# Mutating a minibinder against ribosomal RNA methyltransferase H

Target, bacterial ribosomal RNA large subunit methyltransferase H: MPHFPLKIRLIAVGKLRESHWVAAANDYAQRLQHYLDLEIVEIKDRVGKGKADAEAVAAEGNDIRQVLRPEARAIVLNIEGKPLSSTEFADWLQHCFVGGQRALDFVLGGPLGLSAELIKRADVRLSLSTMTLPHELARIVLLEQLYRGCTILRGEKYHK

Starting binder, 90 residues: RRYNRHLAIIVNRDGDPDDVVKSTPSGPPTPTDREIERAVREIARRLLARGASAEELAAAIAREVKRIVPDAEIEFMPARGRLIAVVYFD

Folding the sequences together gives this model.
Amino acid sequence: MPHFPLKIRLIAVGKLRESHWVAAANDYAQRLQHYLDLEIVEIKDRVGKGKADAEAVAAEGNDIRQVLRPEARAIVLNIEGKPLSSTEFADWLQHCFVGGQRALDFVLGGPLGLSAELIKRADVRLSLSTMTLPHELARIVLLEQLYRGCTILRGEKYHK
Amino acid sequence: RRYNRHLAIIVNRDGDPDDVVKSTPSGPPTPTDREIERAVREIARRLLARGASAEELAAAIAREVKRIVPDAEIEFMPARGRLIAVVYFD
């Protein structure tokens, strides 16, 4: 079977700083390459320079907008977004394709989240958890759920 | 490339042979949408009766769609028990 015809860009603020996060992210990204076209774009983390946090988050938002694709549906991940089960997320991916979408931009914020402006401008607001997740772990969870979504759509025995 | 219309087509590979194809246009249905669905239904029924693979089915569907709308682009998405196609055209 060919790849899913979805071009996914994961836009994430910050680098993964722990070897275990890097290893997990690489593992899921490698699995995903068998199913779809995935590109990860890392945005400079501007928080922690001792200056105004709001300015740092706004600058991150500006950087994110520079890499959003005009043809892509923009999906922000934030705690107040709509929660989906794994099967609902898989169905949602399929509905994007059936609706004619060919490119999806998933956006993850840094330690202080995303700017309010970016959240309001997004096409879709989803939540990975009602619990707070560290931004590095959130990236791993999104990658894993994307992989799980692909296995569900193909009817493979990963999701149980 | 951008297109003004798309037609989503779901081919049920595991179900009732009398209910093989459903389609959903991006806007109000047109005669071209109906012609595509009818042609895809006919070829899908034949190939599934012969046990055709998803690859054979996709190739045949693409050929039928291109016969009706030569400038169309078609993308296929694998799914459990189904083959999903989206036809893009103007």

The site combines a helical surface of the target, including Q94, F97, V98 and L153, with loops carrying M1, F4, P5, G100 and R102. The binder meets it mainly through its strands. All structures and outcomes here come from computer prediction, so real binding may differ.

Each trial mutates the template, meaning the best binder so far.

## Trial 1

Problem: Does P78F+A79F+V86L hurt binding?

Solution: Yes, the prediction is far worse. In the template, P78 rests against target M1, F4 and R154, A79 grazes target Q94 and L153, and V86 meets target F97. The variant cannot be placed reliably, so its contacts are unknown. Three larger side chains may overcrowd the interface.

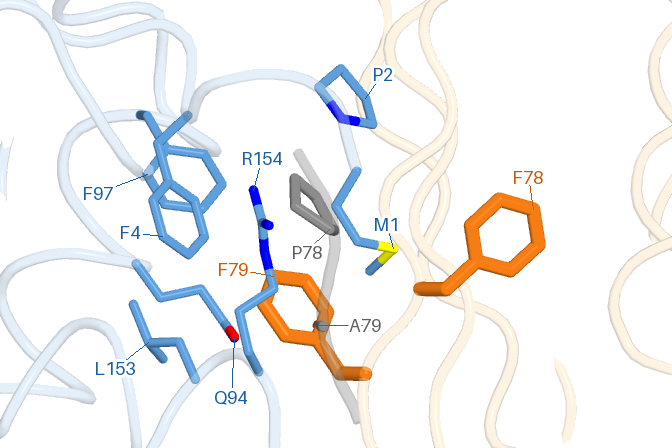
P78F and A79F near target M1, F4 and L153, with old side chains gray, new ones orange and target residues blue. Each close-up shows one of several predicted models, with close polar atoms joined by dashes; the text follows the consensus of the predictions, so the two can differ.

## Trial 2

Problem: Does H6R+A79V compromise binding relative to the template?

Solution: Yes, predicted binding suffers. Arginine keeps histidine's hydrogen bond to the target's G99 backbone and its contact with G99 and G100. V79 settles against target L153, and binder P78 picks up target P2. These contacts do not explain the loss.

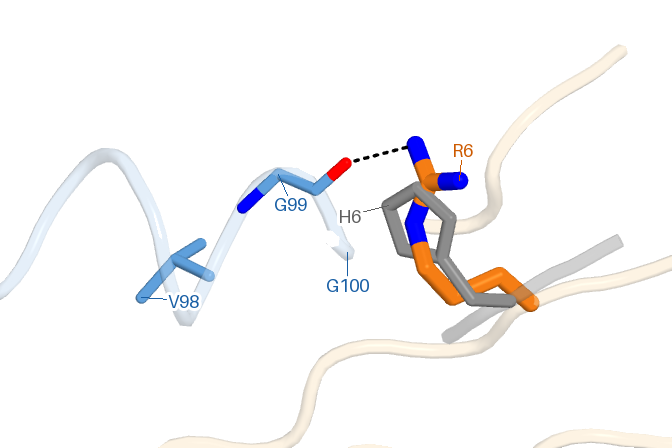
H6R beside target V98, G99 and G100.

## Trial 3

Problem: Does E75D improve binding?

Solution: Yes, it is predicted to, and this becomes the template. On strand 3, both acids lie against target P5 and F97 and form a salt bridge with target R102. Aspartate, one carbon shorter, may hold that pairing with less flexibility to lose.

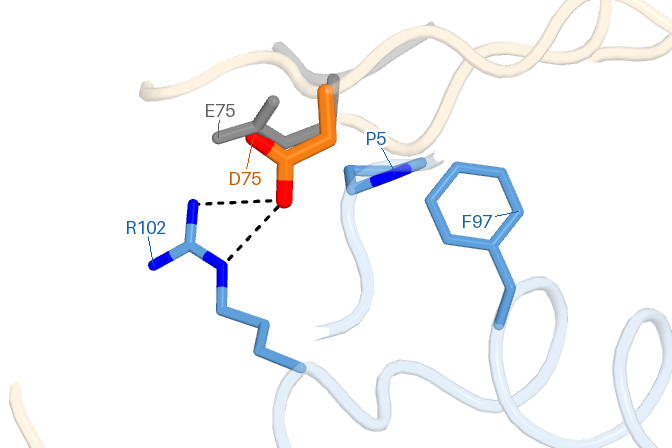
E75D with target P5, F97 and R102.

## Trial 4

Problem: What does D16N+P78E do to binding?

Solution: It enhances predicted binding, and both mutations enter the template. Loop position 16 has no lasting target contact either way. Position 78 shifts from target P2 to M1. Binder R80 leaves target G155 and gains a salt bridge with target D91, while binder A79 and I84 gain contact with target L153 and V98, respectively. The binder may sit more snugly, though neither mutation is tested alone.

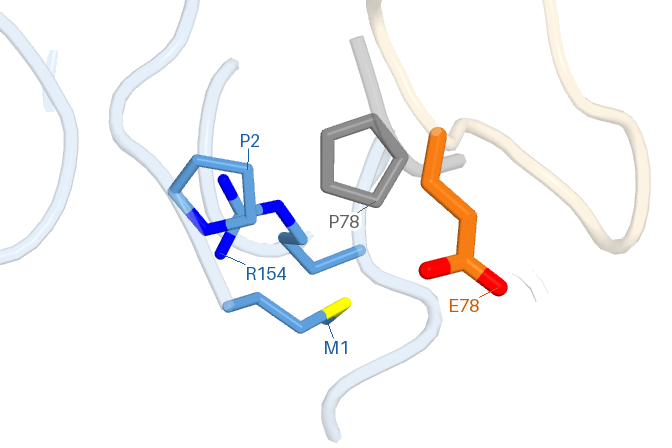
P78E near target M1, P2 and R154.

## Trial 5

Problem: Does E73R+E78Q+Y88K make the binder stickier?

Solution: No, it is expected to be much less sticky. R73 replaces a salt bridge to target R102 with a nearby positive charge, a likely source of repulsion. K88 hydrogen-bonds to the target's G100 backbone but loses tyrosine's contact with R102. Q78 only brushes target M1. The template stands.

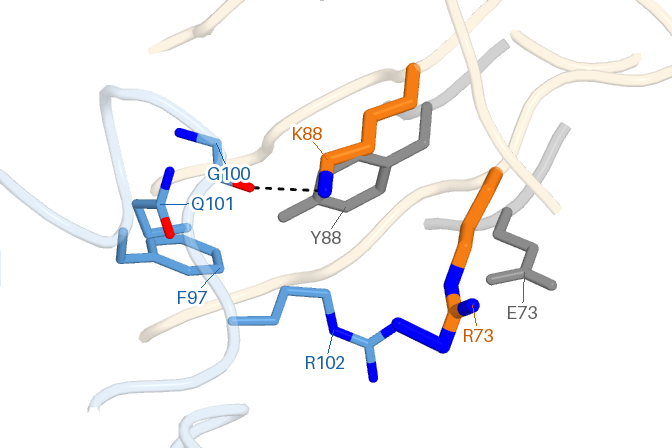
Y88K and E73R around target G100 and R102.

## Trial 6

Problem: Would E42A+E55D make the binder better?

Solution: Probably not; the prediction is essentially unchanged. Both positions lie in the binder's helices, without steady target contact before or after. Neither mutation is kept.

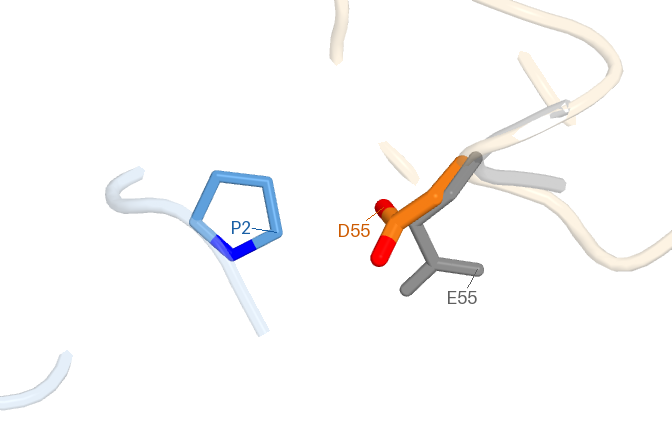
E55D with target P2.

## Trial 7

Problem: Does E55D+D75E+Y88F hurt binding?

Solution: Yes, modelled binding weakens. Position 55 stays off the interface, E75 keeps the salt bridge to target R102, and F88 touches target G100 and R102 as tyrosine does. Undoing trial 3 is a plausible cause, although losing the tyrosine hydroxyl may also matter.

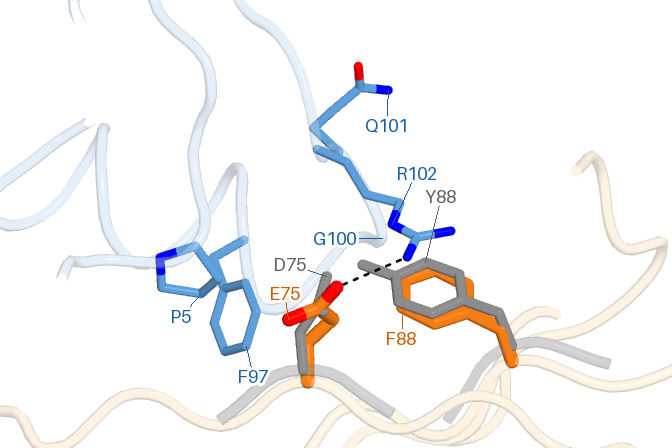
D75E and Y88F near target F97, G100 and R102.

## Trial 8

Problem: Does Y3E+R80Q+R82Y compromise binding relative to the template?

Solution: Yes, the predicted result is worse. In the binder's loop, Q80 keeps the backbone hydrogen bond to target L153, but its neutral side chain loses the salt bridge to target D91, which probably costs something. Positions 3 and 82 lose faint contacts with target R102 and Q94, respectively, and binder A79 slips off L153.

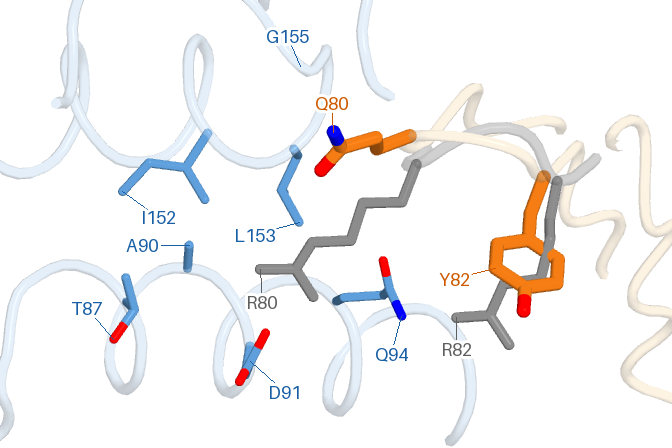
R80Q and R82Y near target D91, Q94 and L153.

## Trial 9

Problem: Does F76L+E78N improve binding?

Solution: No, computed binding is far worse. Position 76 only skims target P5 and F97 with either side chain, while N78 loosens glutamate's contact with target M1. Such modest changes hardly explain the drop; the smaller leucine might also support the binder's own fold less well.

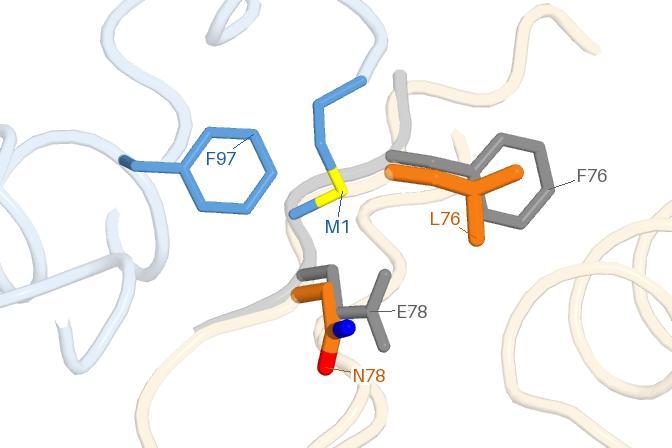
E78N and F76L with target M1 and F97.

## Trial 10

Problem: What does M77I+E78D+R82K do to binding?

Solution: It severely impairs predicted binding. I77 still meets target F4, P5 and F97, D78 still meets target M1, and K82 loses only a light touch on target Q94. The contacts leave the loss unexplained, though branched isoleucine may fit this hydrophobic patch less well than flexible methionine.

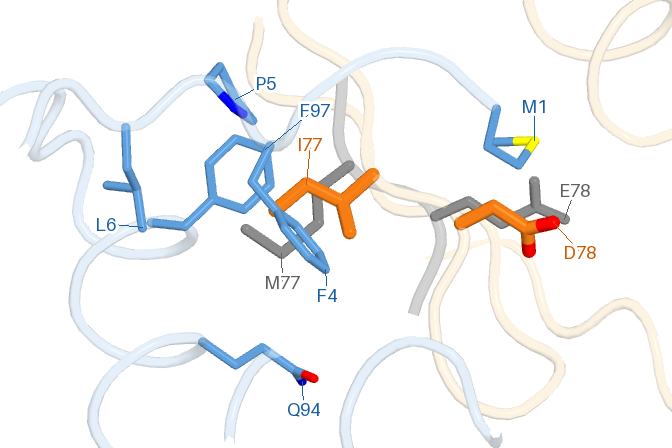
M77I and E78D among target M1, F4, P5 and F97.

## Trial 11

Problem: Does D75N+Y88F make the binder stickier?

Solution: No, it is predicted to be less sticky. Asparagine resembles aspartate in shape and stays against target P5 and F97, but without a charge it loses the salt bridge to target R102. That is a likely cost, although F88, with its contacts unchanged, may contribute.

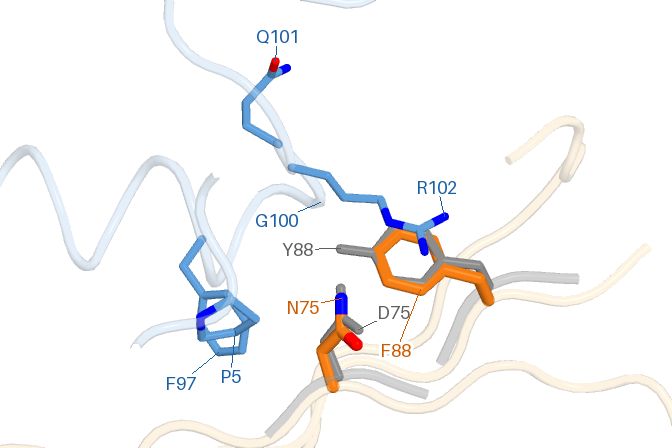
D75N and Y88F near target P5, G100 and R102.

## Trial 12

Problem: Would R1D+A8F+D75S make the binder better?

Solution: Probably not; the prediction is far worse, with no trustworthy placement on the target. In the template, R1 only grazes target R102. Serine cannot replace D75's salt bridge to that arginine, and phenylalanine may be too large where A8 meets target V98.

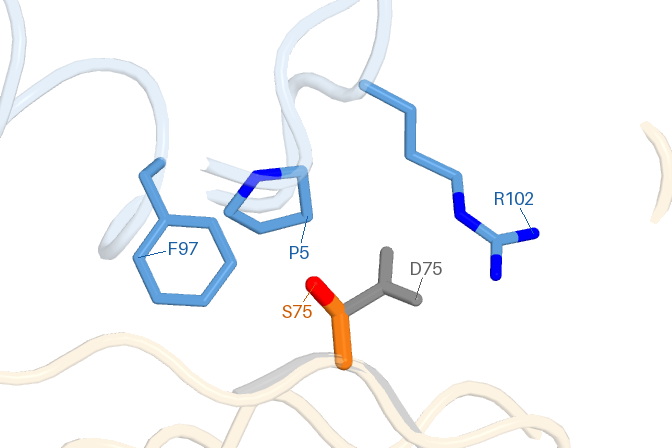
D75S overlaid on the template's pose, with target P5, F97 and R102.

## Trial 13

Problem: Does D75W+V86Y+Y88Q hurt binding?

Solution: Yes, predicted binding falls sharply, and no reliable arrangement emerges. Two bulky rings replace small side chains beside target F97, perhaps crowding it. The mutations also remove an acid and an aromatic ring that both meet target R102 in the template.

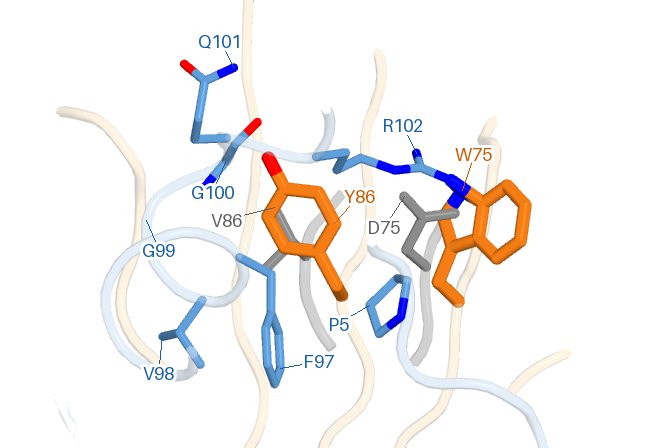
D75W and V86Y near target P5, F97 and R102.

## Trial 14

Problem: Does T24I+R50A+I74V compromise binding relative to the template?

Solution: No, it is a predicted improvement, and all three mutations are carried forward. On strand 2, I24 just reaches target V98, which threonine does not, possibly extending the hydrophobic contact. Positions 50 and 74 have no steady target contact before or after. The interface reveals little, and the gain could come from within the binder's fold.

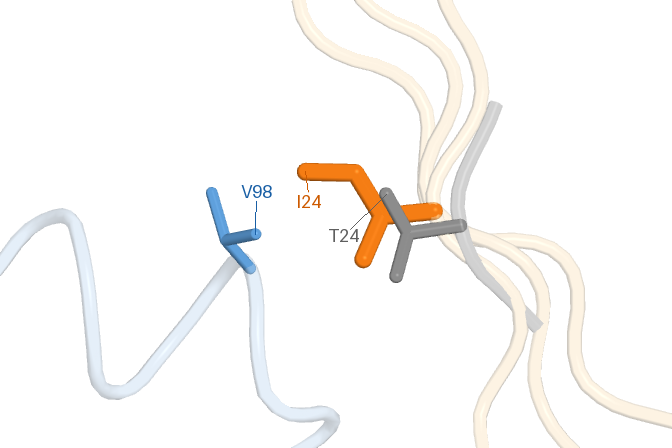
T24I beside target V98.

## Trial 15

Problem: Does A79G+R82S improve binding?

Solution: No, it makes predicted binding worse. Without alanine's methyl group, G79 only brushes target L153 and may make strand 3 floppier. S82 loses a faint contact with target Q94. Binder A54 and E55 gain contacts with target M1, apparently without compensating.

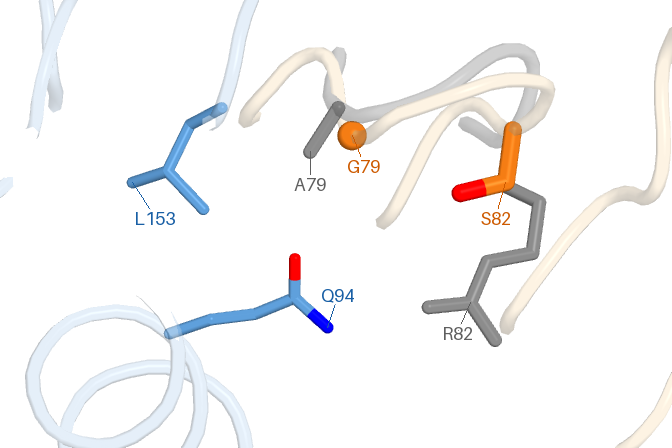
A79G and R82S near target Q94 and L153.

## Trial 16

Problem: What does F76I+E78I+I84W do to binding?

Solution: It greatly impairs modelled binding. Position 76 stays peripheral, and I78 keeps target M1 while adding P2 and a backbone hydrogen bond to R154. W84 covers target Q94, F97 and V98 as isoleucine does, but binder A8 loses V98 and binder M77 loses Q94. The large tryptophan may push its neighbors away.

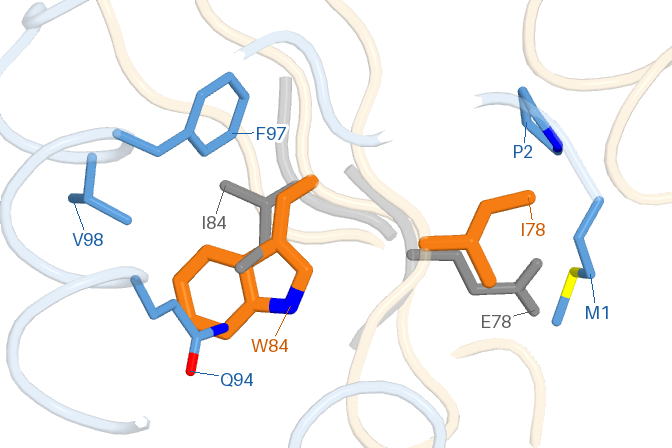
E78I and I84W with target M1, Q94, F97 and V98.

## Trial 17

Problem: Does E73A make the binder stickier?

Solution: No, it is expected to be less sticky. Alanine loses the salt bridge to target R102 and hardly reaches it. As the only mutation, it suggests that this acid contributes even with binder D75 present.

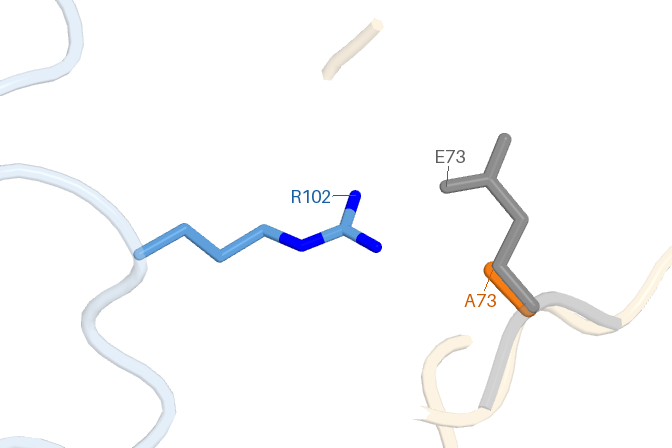
E73A beside target R102.

## What the target wants

The best design comes from trial 14 and carries D16N+T24I+R50A+I74V+E75D+P78E. It is predicted to bind far better than the start, with a confidently modelled interface.

Final binder: RRYNRHLAIIVNRDGNPDDVVKSIPSGPPTPTDREIERAVREIARRLLAAGASAEELAAAIAREVKRIVPDAEVDFMEARGRLIAVVYFD

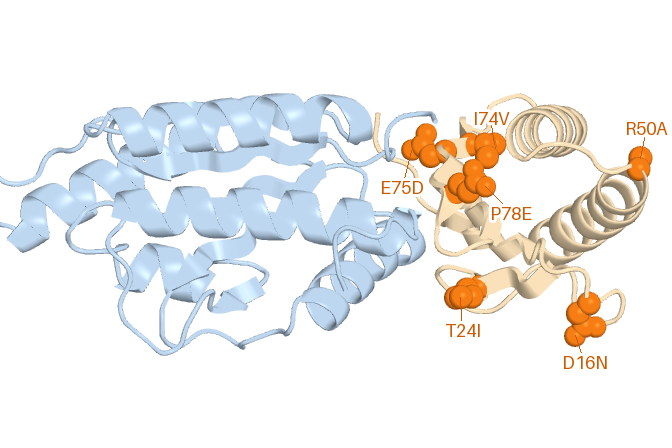
The final complex, with the target pale blue, the binder pale orange and side chains that differ from the start as orange spheres.

The predictions favor two binder acids facing target R102: glutamate at 73 and the shorter aspartate at 75. Single mutations support both choices.

Other preferences are less certain, resting on combined mutations. Binder M77, I84, V86 and A8 cover the largely hydrophobic surface around target F4, P5, F97 and V98, where small or medium nonpolar side chains appear to suit. Binder E78 meets target M1, A79 rests on target L153, and R80 supplies a positive charge for target D91. Binder H6 and Y88 hydrogen-bond to the target backbone at G99 and G100, respectively.

The predictions argue against removing or reversing the negative charges near target R102, and against crowding target F97 and V98 with large rings. Every variant that replaces binder F76 or E78 also fares far worse, so even conservative mutations on strand 3 deserve caution.